Nanobody variants against an ArsR family transcriptional regulator

The target is an ArsR family transcriptional regulator from Actinomycetota.

Target sequence: MDVFQAVADPVRRSMVERLADRGEATAGELSELAEQRFGIRQPTASKHLKVLREAGLVTSTVDAQRRVYRLEPGPLDDLAGWAARQTRFWNGRLDALERHLDSDGSTS

Starting nanobody, numbered sequentially along the chain: QLQLVESGGGLVQAGGSMRLSCAASGSIRFYMFGWHRQAPGKQRELVAAIFLPHTNYDDSVKGRFTISRDNTKNTVYLQMNSLKVEDTAVYYCARGGIFFSAVIYWGQGTQVTVSS

All structures and binding effects are computed, and none is measured experimentally.

Round 1 combines the nanobody edits P53R in CDR2 and G96F in CDR3. Pro53 rests against target Asp77, while Gly96 has no lasting contact. The variant ranks far higher and becomes the parent for subsequent edits. In a shifted pose, Arg53 adds a salt bridge and a backbone hydrogen bond to Asp77, and Phe96 reaches target Leu94. Charge pairing and hydrophobic burial may both contribute.

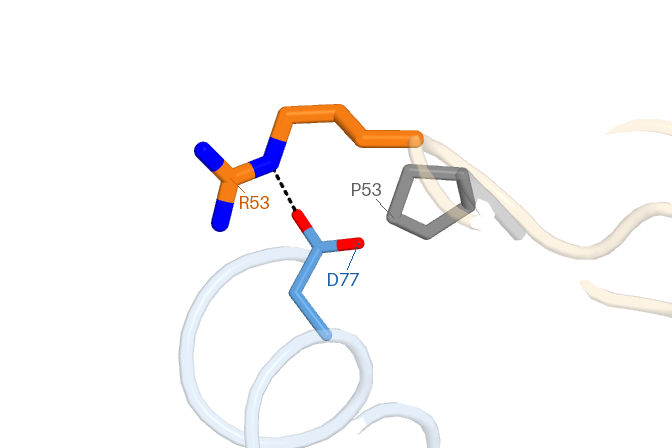
P53R beside target Asp77, with the old side chain gray, the new one orange and the target in blue. Dashes in these pictures mark polar contacts in a single prediction; the text goes by what most predictions agree on, which may be fewer bonds.

Round 2 tests Y31H in CDR1 and F100D in CDR3. Tyr31 lies against target Ala20 and Asp21 and hydrogen bonds to Asp21 and the Glu17 backbone; Phe100 contacts target Leu79 and Ala80. The pair is predicted to be very harmful. His31 keeps all but the Glu17 bond, but Asp100 has no stable partner and the pose moves. A carboxylate probably suits this nonpolar patch poorly, although either edit could be costly.

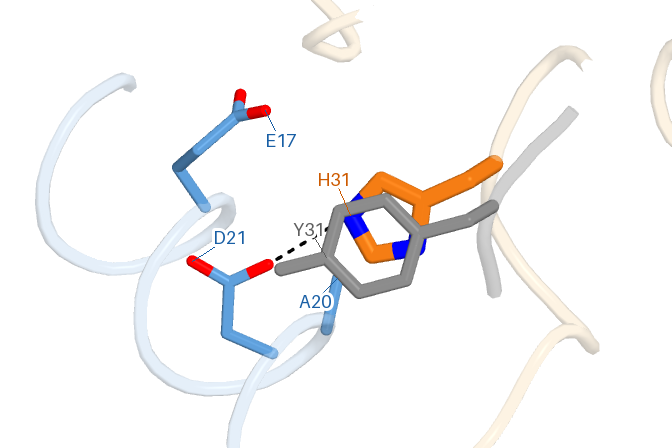
Y31H with target Glu17, Ala20 and Asp21.

In round 3, M32Y replaces a CDR1 residue touching target Phe89, and L52H replaces a CDR2 residue touching target Pro73, Leu76 and Asp77. The result is inferior by the score. Tyr32 only grazes target Ala80 and Ala84, and His52 retains Asp77 alone, suggesting a loss of hydrophobic contact at both sites.

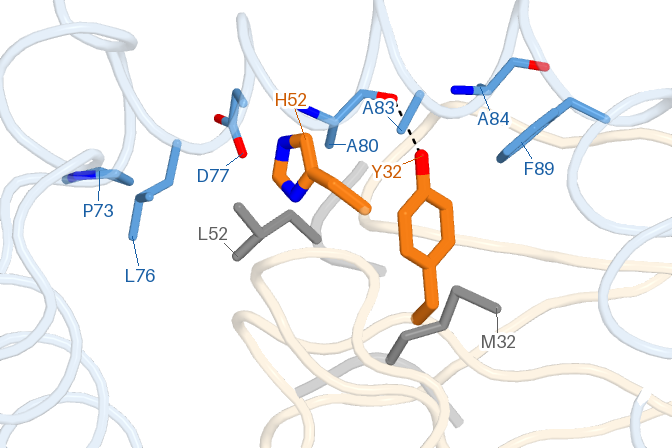
M32Y and L52H among target residues including Pro73, Leu76, Asp77 and Phe89.

Round 4 introduces Y31E and N56E. Tyr31 engages target Glu17, Ala20 and Asp21, and Asn56 in CDR2 sits against target Trp90. These edits are predicted to impair binding severely. The complex cannot be modelled reliably, so the new contacts are unknown, but repulsion between Glu31 and the target's Glu17 and Asp21 is plausible.

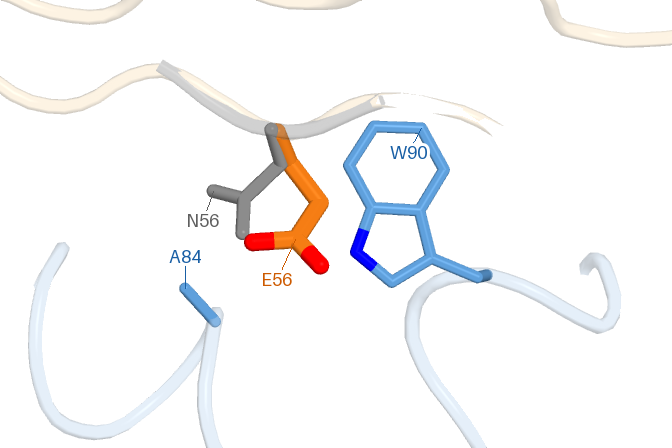
N56E laid onto the parent's pose, near target Ala84 and Trp90.

Round 5 changes neighbouring CDR2 residues through R53Y and H54Y. Arg53 pairs with target Asp77, and His54 lies over target Ala80 and Gly81. The variant ranks far lower than the parent. No dependable pose emerges; losing the positive charge and crowding the target helix with larger rings are both possible causes.

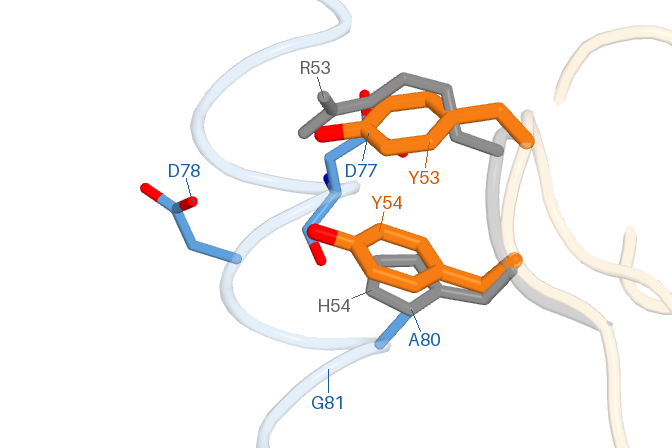
R53Y and H54Y laid onto the parent's pose, with target Asp77, Asp78, Ala80 and Gly81.

Round 6 makes Y31N alone, at the tyrosine that hydrogen bonds to target Glu17 and Asp21. The edit is predicted to be highly damaging. Asn31 bonds to the backbone of target Ala20 instead, and in the altered pose binder Phe51 and Phe99 leave target Leu76. The short amide apparently cannot match the reach and surface of tyrosine.

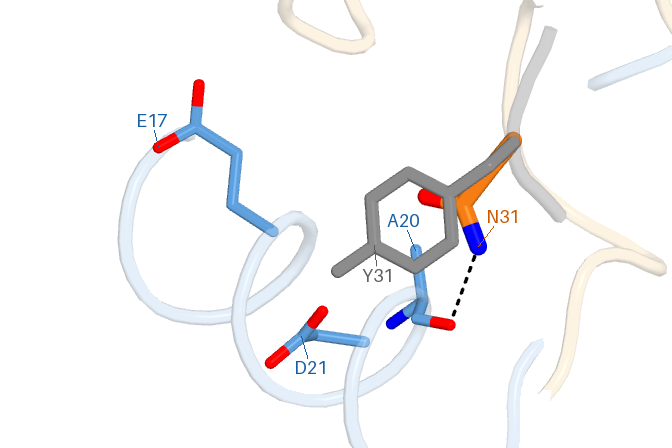
Y31N beside target Glu17, Ala20 and Asp21.

In round 7, R53K exchanges the arginine bridged to target Asp77 for lysine. The change is predicted to be harmless, with no clear gain, and Arg53 stays. Lys53 still touches Asp77 but shows neither the salt bridge nor the backbone hydrogen bond, so a long, positive side chain near that acid may be sufficient.

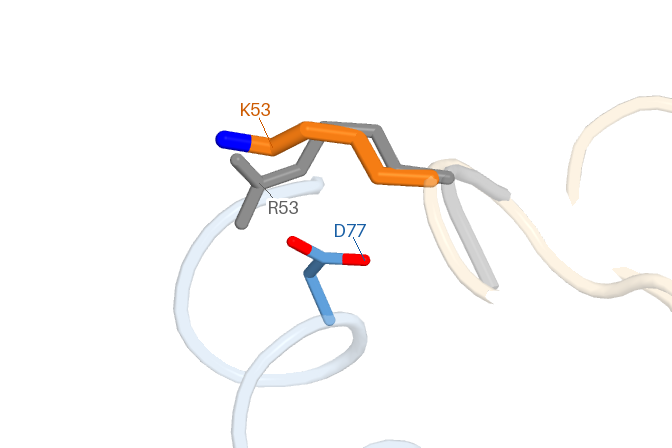
R53K next to target Asp77.

Round 8 pairs Y31F with L52Y. Tyr31 hydrogen bonds to target Glu17 and Asp21, and Leu52 nestles against target Pro73, Leu76 and Asp77. This variant ranks lower. Phe31 touches Glu17 and Ala20 of the target without hydrogen bonding. Tyr52 bonds to Asp77 and reaches target Ala80, but leaves Pro73 and Leu76 as the pose changes. Either the missing hydroxyl at 31 or the altered fit at 52 could be responsible.

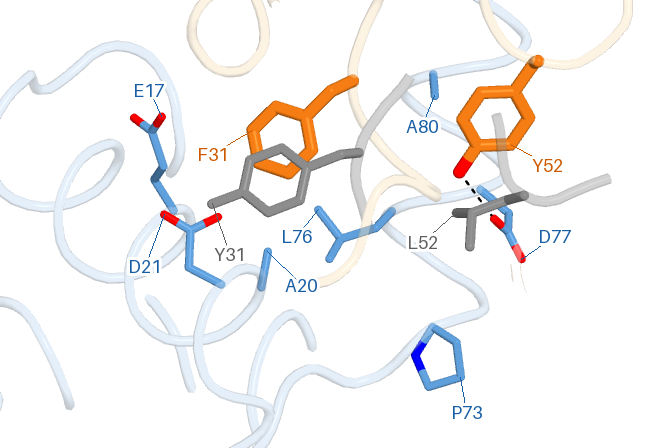
Y31F and L52Y with target residues including Glu17, Asp21, Leu76 and Asp77.

Round 9 applies R53H, at the partner of target Asp77, and S101H, at a CDR3 serine that only brushes target Leu94 and Glu98. By the score, the variant is greatly inferior. His53 keeps just a hydrogen bond to Asp77, and His101 makes no persistent contact. A shorter, mostly neutral residue probably complements the acid less well, though the effect of S101H is not separated.

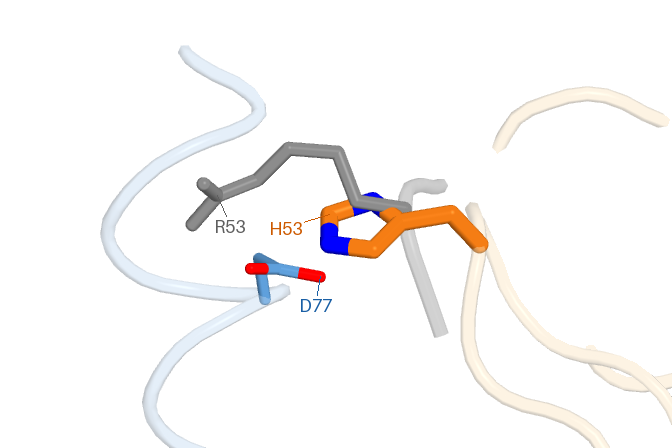
R53H facing target Asp77.

Round 10 tests L52F at the leucine contacting target Pro73, Leu76 and Asp77. The edit is predicted to be tolerated, ranking about level with the parent, and is not kept. Phe52 preserves those contacts and adds target Ala80, while binder Phe51 and Phe100 lose contacts in the adjusted pose. Gains and losses seem to cancel.

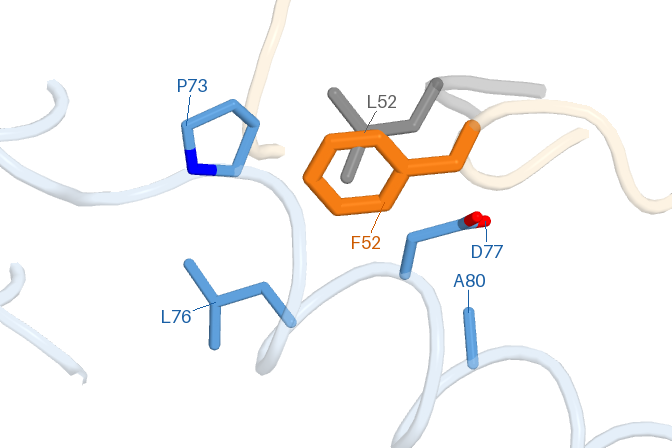
L52F among target Pro73, Leu76, Asp77 and Ala80.

Round 11 combines Y31R and F99W. Tyr31 meets target Glu17, Ala20 and Asp21, and Phe99 in CDR3 sits among target Val7, Arg13, Val16 and Leu76. Together the edits are predicted to impair binding. Arg31 forms a salt bridge with Asp21 but gives up the ring's packing. Trp99 trades Leu76 for target Leu79 and hydrogen bonds to Glu17. The new polar interactions apparently do not repay the lost contacts.

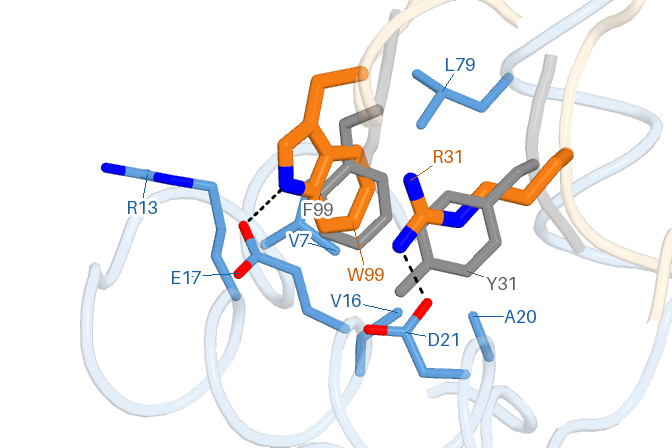
Y31R and F99W with target residues including Val7, Val16, Glu17 and Asp21.

Round 12 redistributes bulk in CDR2 with F51W and L52G. Phe51 touches target Leu76 and Ala80, and Leu52 touches target Pro73, Leu76 and Asp77. The combination ranks lower. Trp51 settles against target Leu79, Ala80 and Ala83, Gly52 scarcely reaches Asp77, and binder Phe100 loses Leu79 and Ala80. The indole may displace Phe100 while glycine leaves a gap.

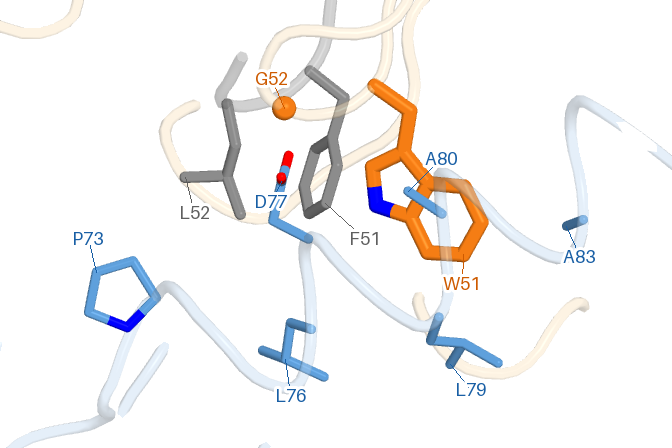
F51W and L52G near target Pro73, Leu76, Asp77, Leu79, Ala80 and Ala83.

Round 13 joins Y31F to F96S. In the parent, Tyr31 hydrogen bonds to target Glu17 and Asp21, and Phe96 leans on target Leu94. The pair is predicted to be strongly damaging. Phe31 contacts target Ala20 and Asp21 without those bonds, Ser96 has no steady partner, and the pose shifts. Both the polar and the hydrophobic losses are likely to matter.

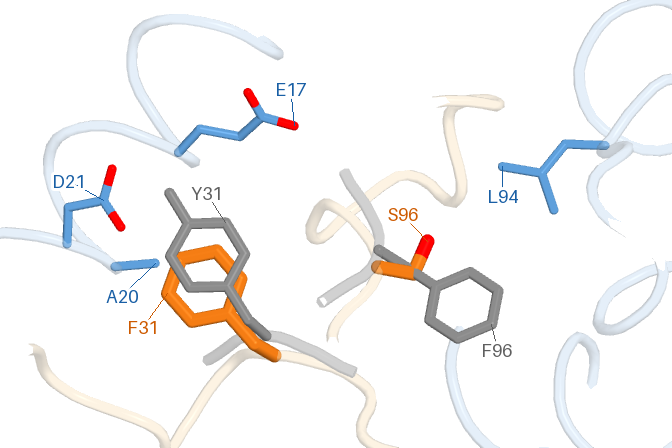
Y31F and F96S with target Glu17, Ala20, Asp21 and Leu94.

Round 14 makes Y31S and L52F, at residues that meet the target around Asp21 and Leu76, respectively. The variant ranks much lower. Phe52 keeps the leucine's partners, whereas Ser31 disengages and the pose moves. Because L52F alone is neutral, removal of the tyrosine is the likely cause.

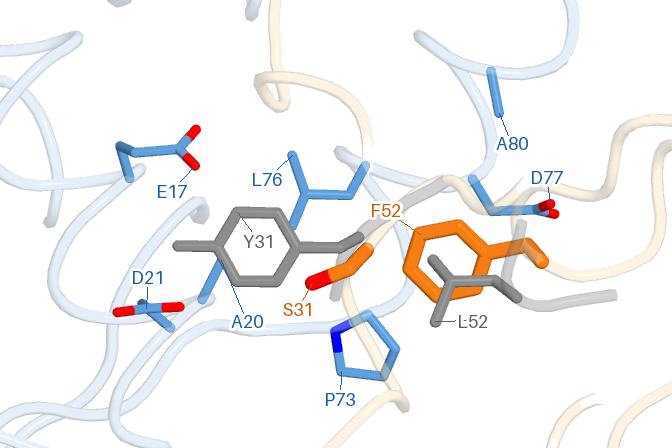
Y31S and L52F with target residues including Ala20, Asp21, Pro73 and Leu76.

In round 15, L52F accompanies A102V in CDR3. Leu52 contacts target Pro73, Leu76 and Asp77, while Ala102 has no consistent contact. The edits are predicted to be harmful. Phe52 now misses Pro73, and Val102 also lacks a partner. Comparison with L52F alone implicates the valine, at least in this pairing, but the contacts do not show why.

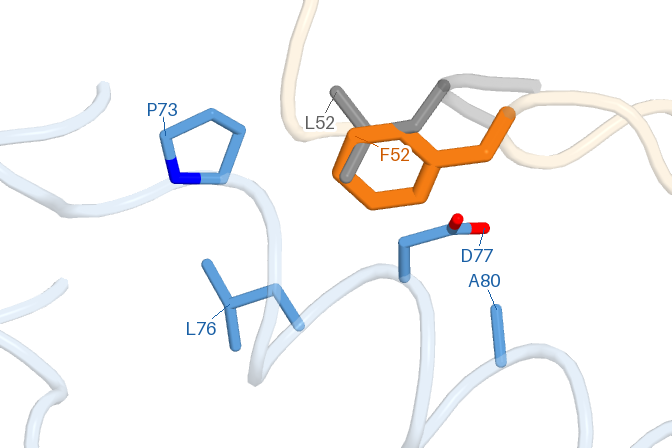
L52F beside target Pro73, Leu76, Asp77 and Ala80.

Round 16 introduces L52R and N56V. Leu52 lies against target Pro73, Leu76 and Asp77, and Asn56 against target Trp90. The variant is superior by the score and becomes the parent. In a shifted pose, Arg52 keeps Pro73 and forms a salt bridge with Asp77, while Val56 touches target Ala84 as well as Trp90. Extra positive charge near the acid and a nonpolar residue near the indole may each help.

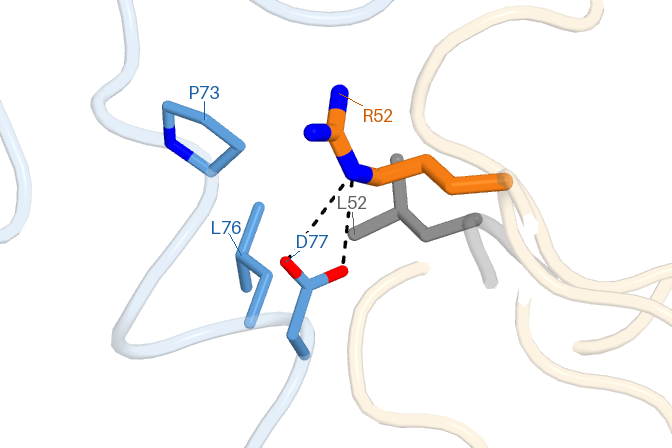
L52R with target Pro73, Leu76 and Asp77.

Round 17 tests F100W, where the phenylalanine now contacts target Leu76, Leu79 and Ala80. This edit is predicted to impair binding greatly. Trp100 exchanges Leu76 for target Ala83, binder Phe99 also loses Leu76, and binder Met32 loses Ala80. The larger ring probably disturbs the packing of its neighbours.

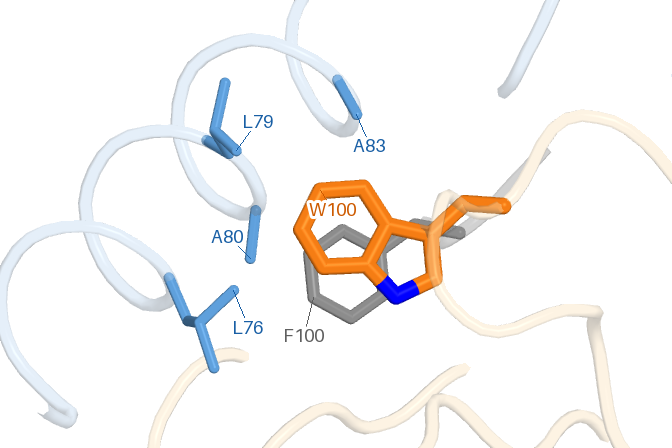
F100W among target Leu76, Leu79, Ala80 and Ala83.

Round 18 makes M32P, replacing a methionine that touches target Ala80 and Phe89. The edit is predicted to be advantageous and is carried forward. The pose rearranges around target Trp90: Pro32 and binder Ala49 contact it, and framework His36 hydrogen bonds to its backbone. The compact proline may make room for the tryptophan, and may also stiffen CDR1.

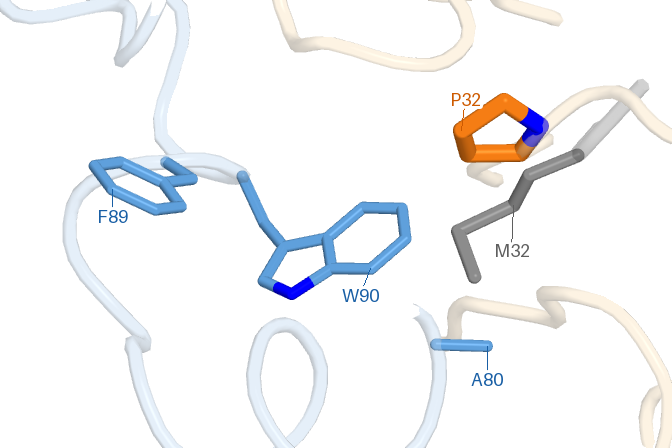
M32P near target Ala80, Phe89 and Trp90.

Round 19 combines A49Y and F51Y in CDR2. Both original residues touch target Trp90, and Phe51 also meets target Ala80 and Ala83. The variant ranks lower and is set aside. Tyr49 contacts Trp90, but Tyr51 keeps only Ala80, and binder Pro32, His36 and Leu46 all lose Trp90. The added bulk plausibly disrupts the pocket around the tryptophan.

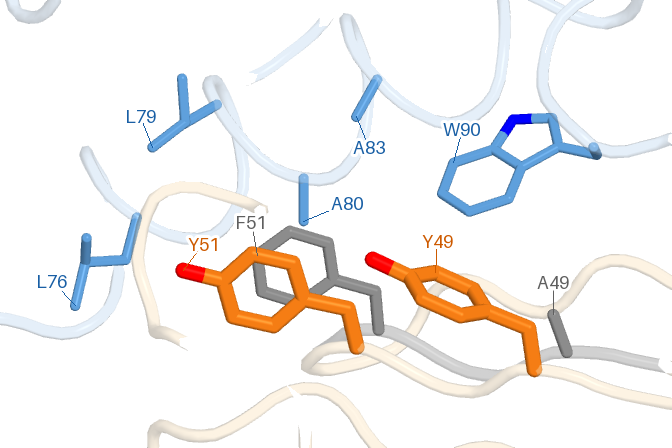
A49Y and F51Y with target Leu76, Leu79, Ala80, Ala83 and Trp90.

The best design is the round 18 variant, which carries M32P, L52R, P53R, N56V and G96F. It ranks far higher than the start, and its interface is predicted with confidence.

Final sequence: QLQLVESGGGLVQAGGSMRLSCAASGSIRFYPFGWHRQAPGKQRELVAAIFRRHTVYDDSVKGRFTISRDNTKNTVYLQMNSLKVEDTAVYYCARFGIFFSAVIYWGQGTQVTVSS

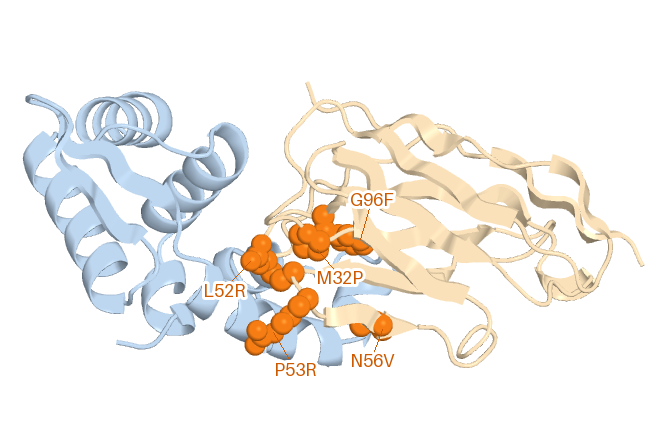
The final complex, with the target pale blue, the binder pale orange and side chains that differ from the start as orange spheres.

The predictions favor a binder that matches the target's acidic sites and covers the nonpolar surface around them. Target Asp77 is best met by long, positive side chains at binder positions 52 and 53, where the arginines both form salt bridges. Near target Ala20 and Asp21, position 31 favors tyrosine, which offers a ring and hydrogen bonding together; every variant lacking it ranks lower.

Elsewhere, the modelled interface is largely hydrophobic. Binder Phe30 covers target Leu71, Pro73 and Leu76, binder Phe99 covers target Val7, Val16 and Leu79, and binder Val56 meets target Ala84. Target Trp90 is surrounded by the binder's small Pro32 and Ala49, together with Leu46, Phe51, Phe96 and Phe100. The predictions disfavor short side chains at 31 and tryptophan at 100. With less certainty, because the edits come in pairs, they also argue against acidic residues at 31, 56 or 100, loss of the charge at 53, very small residues at 52 or 96, and extra bulk at 49 and 51.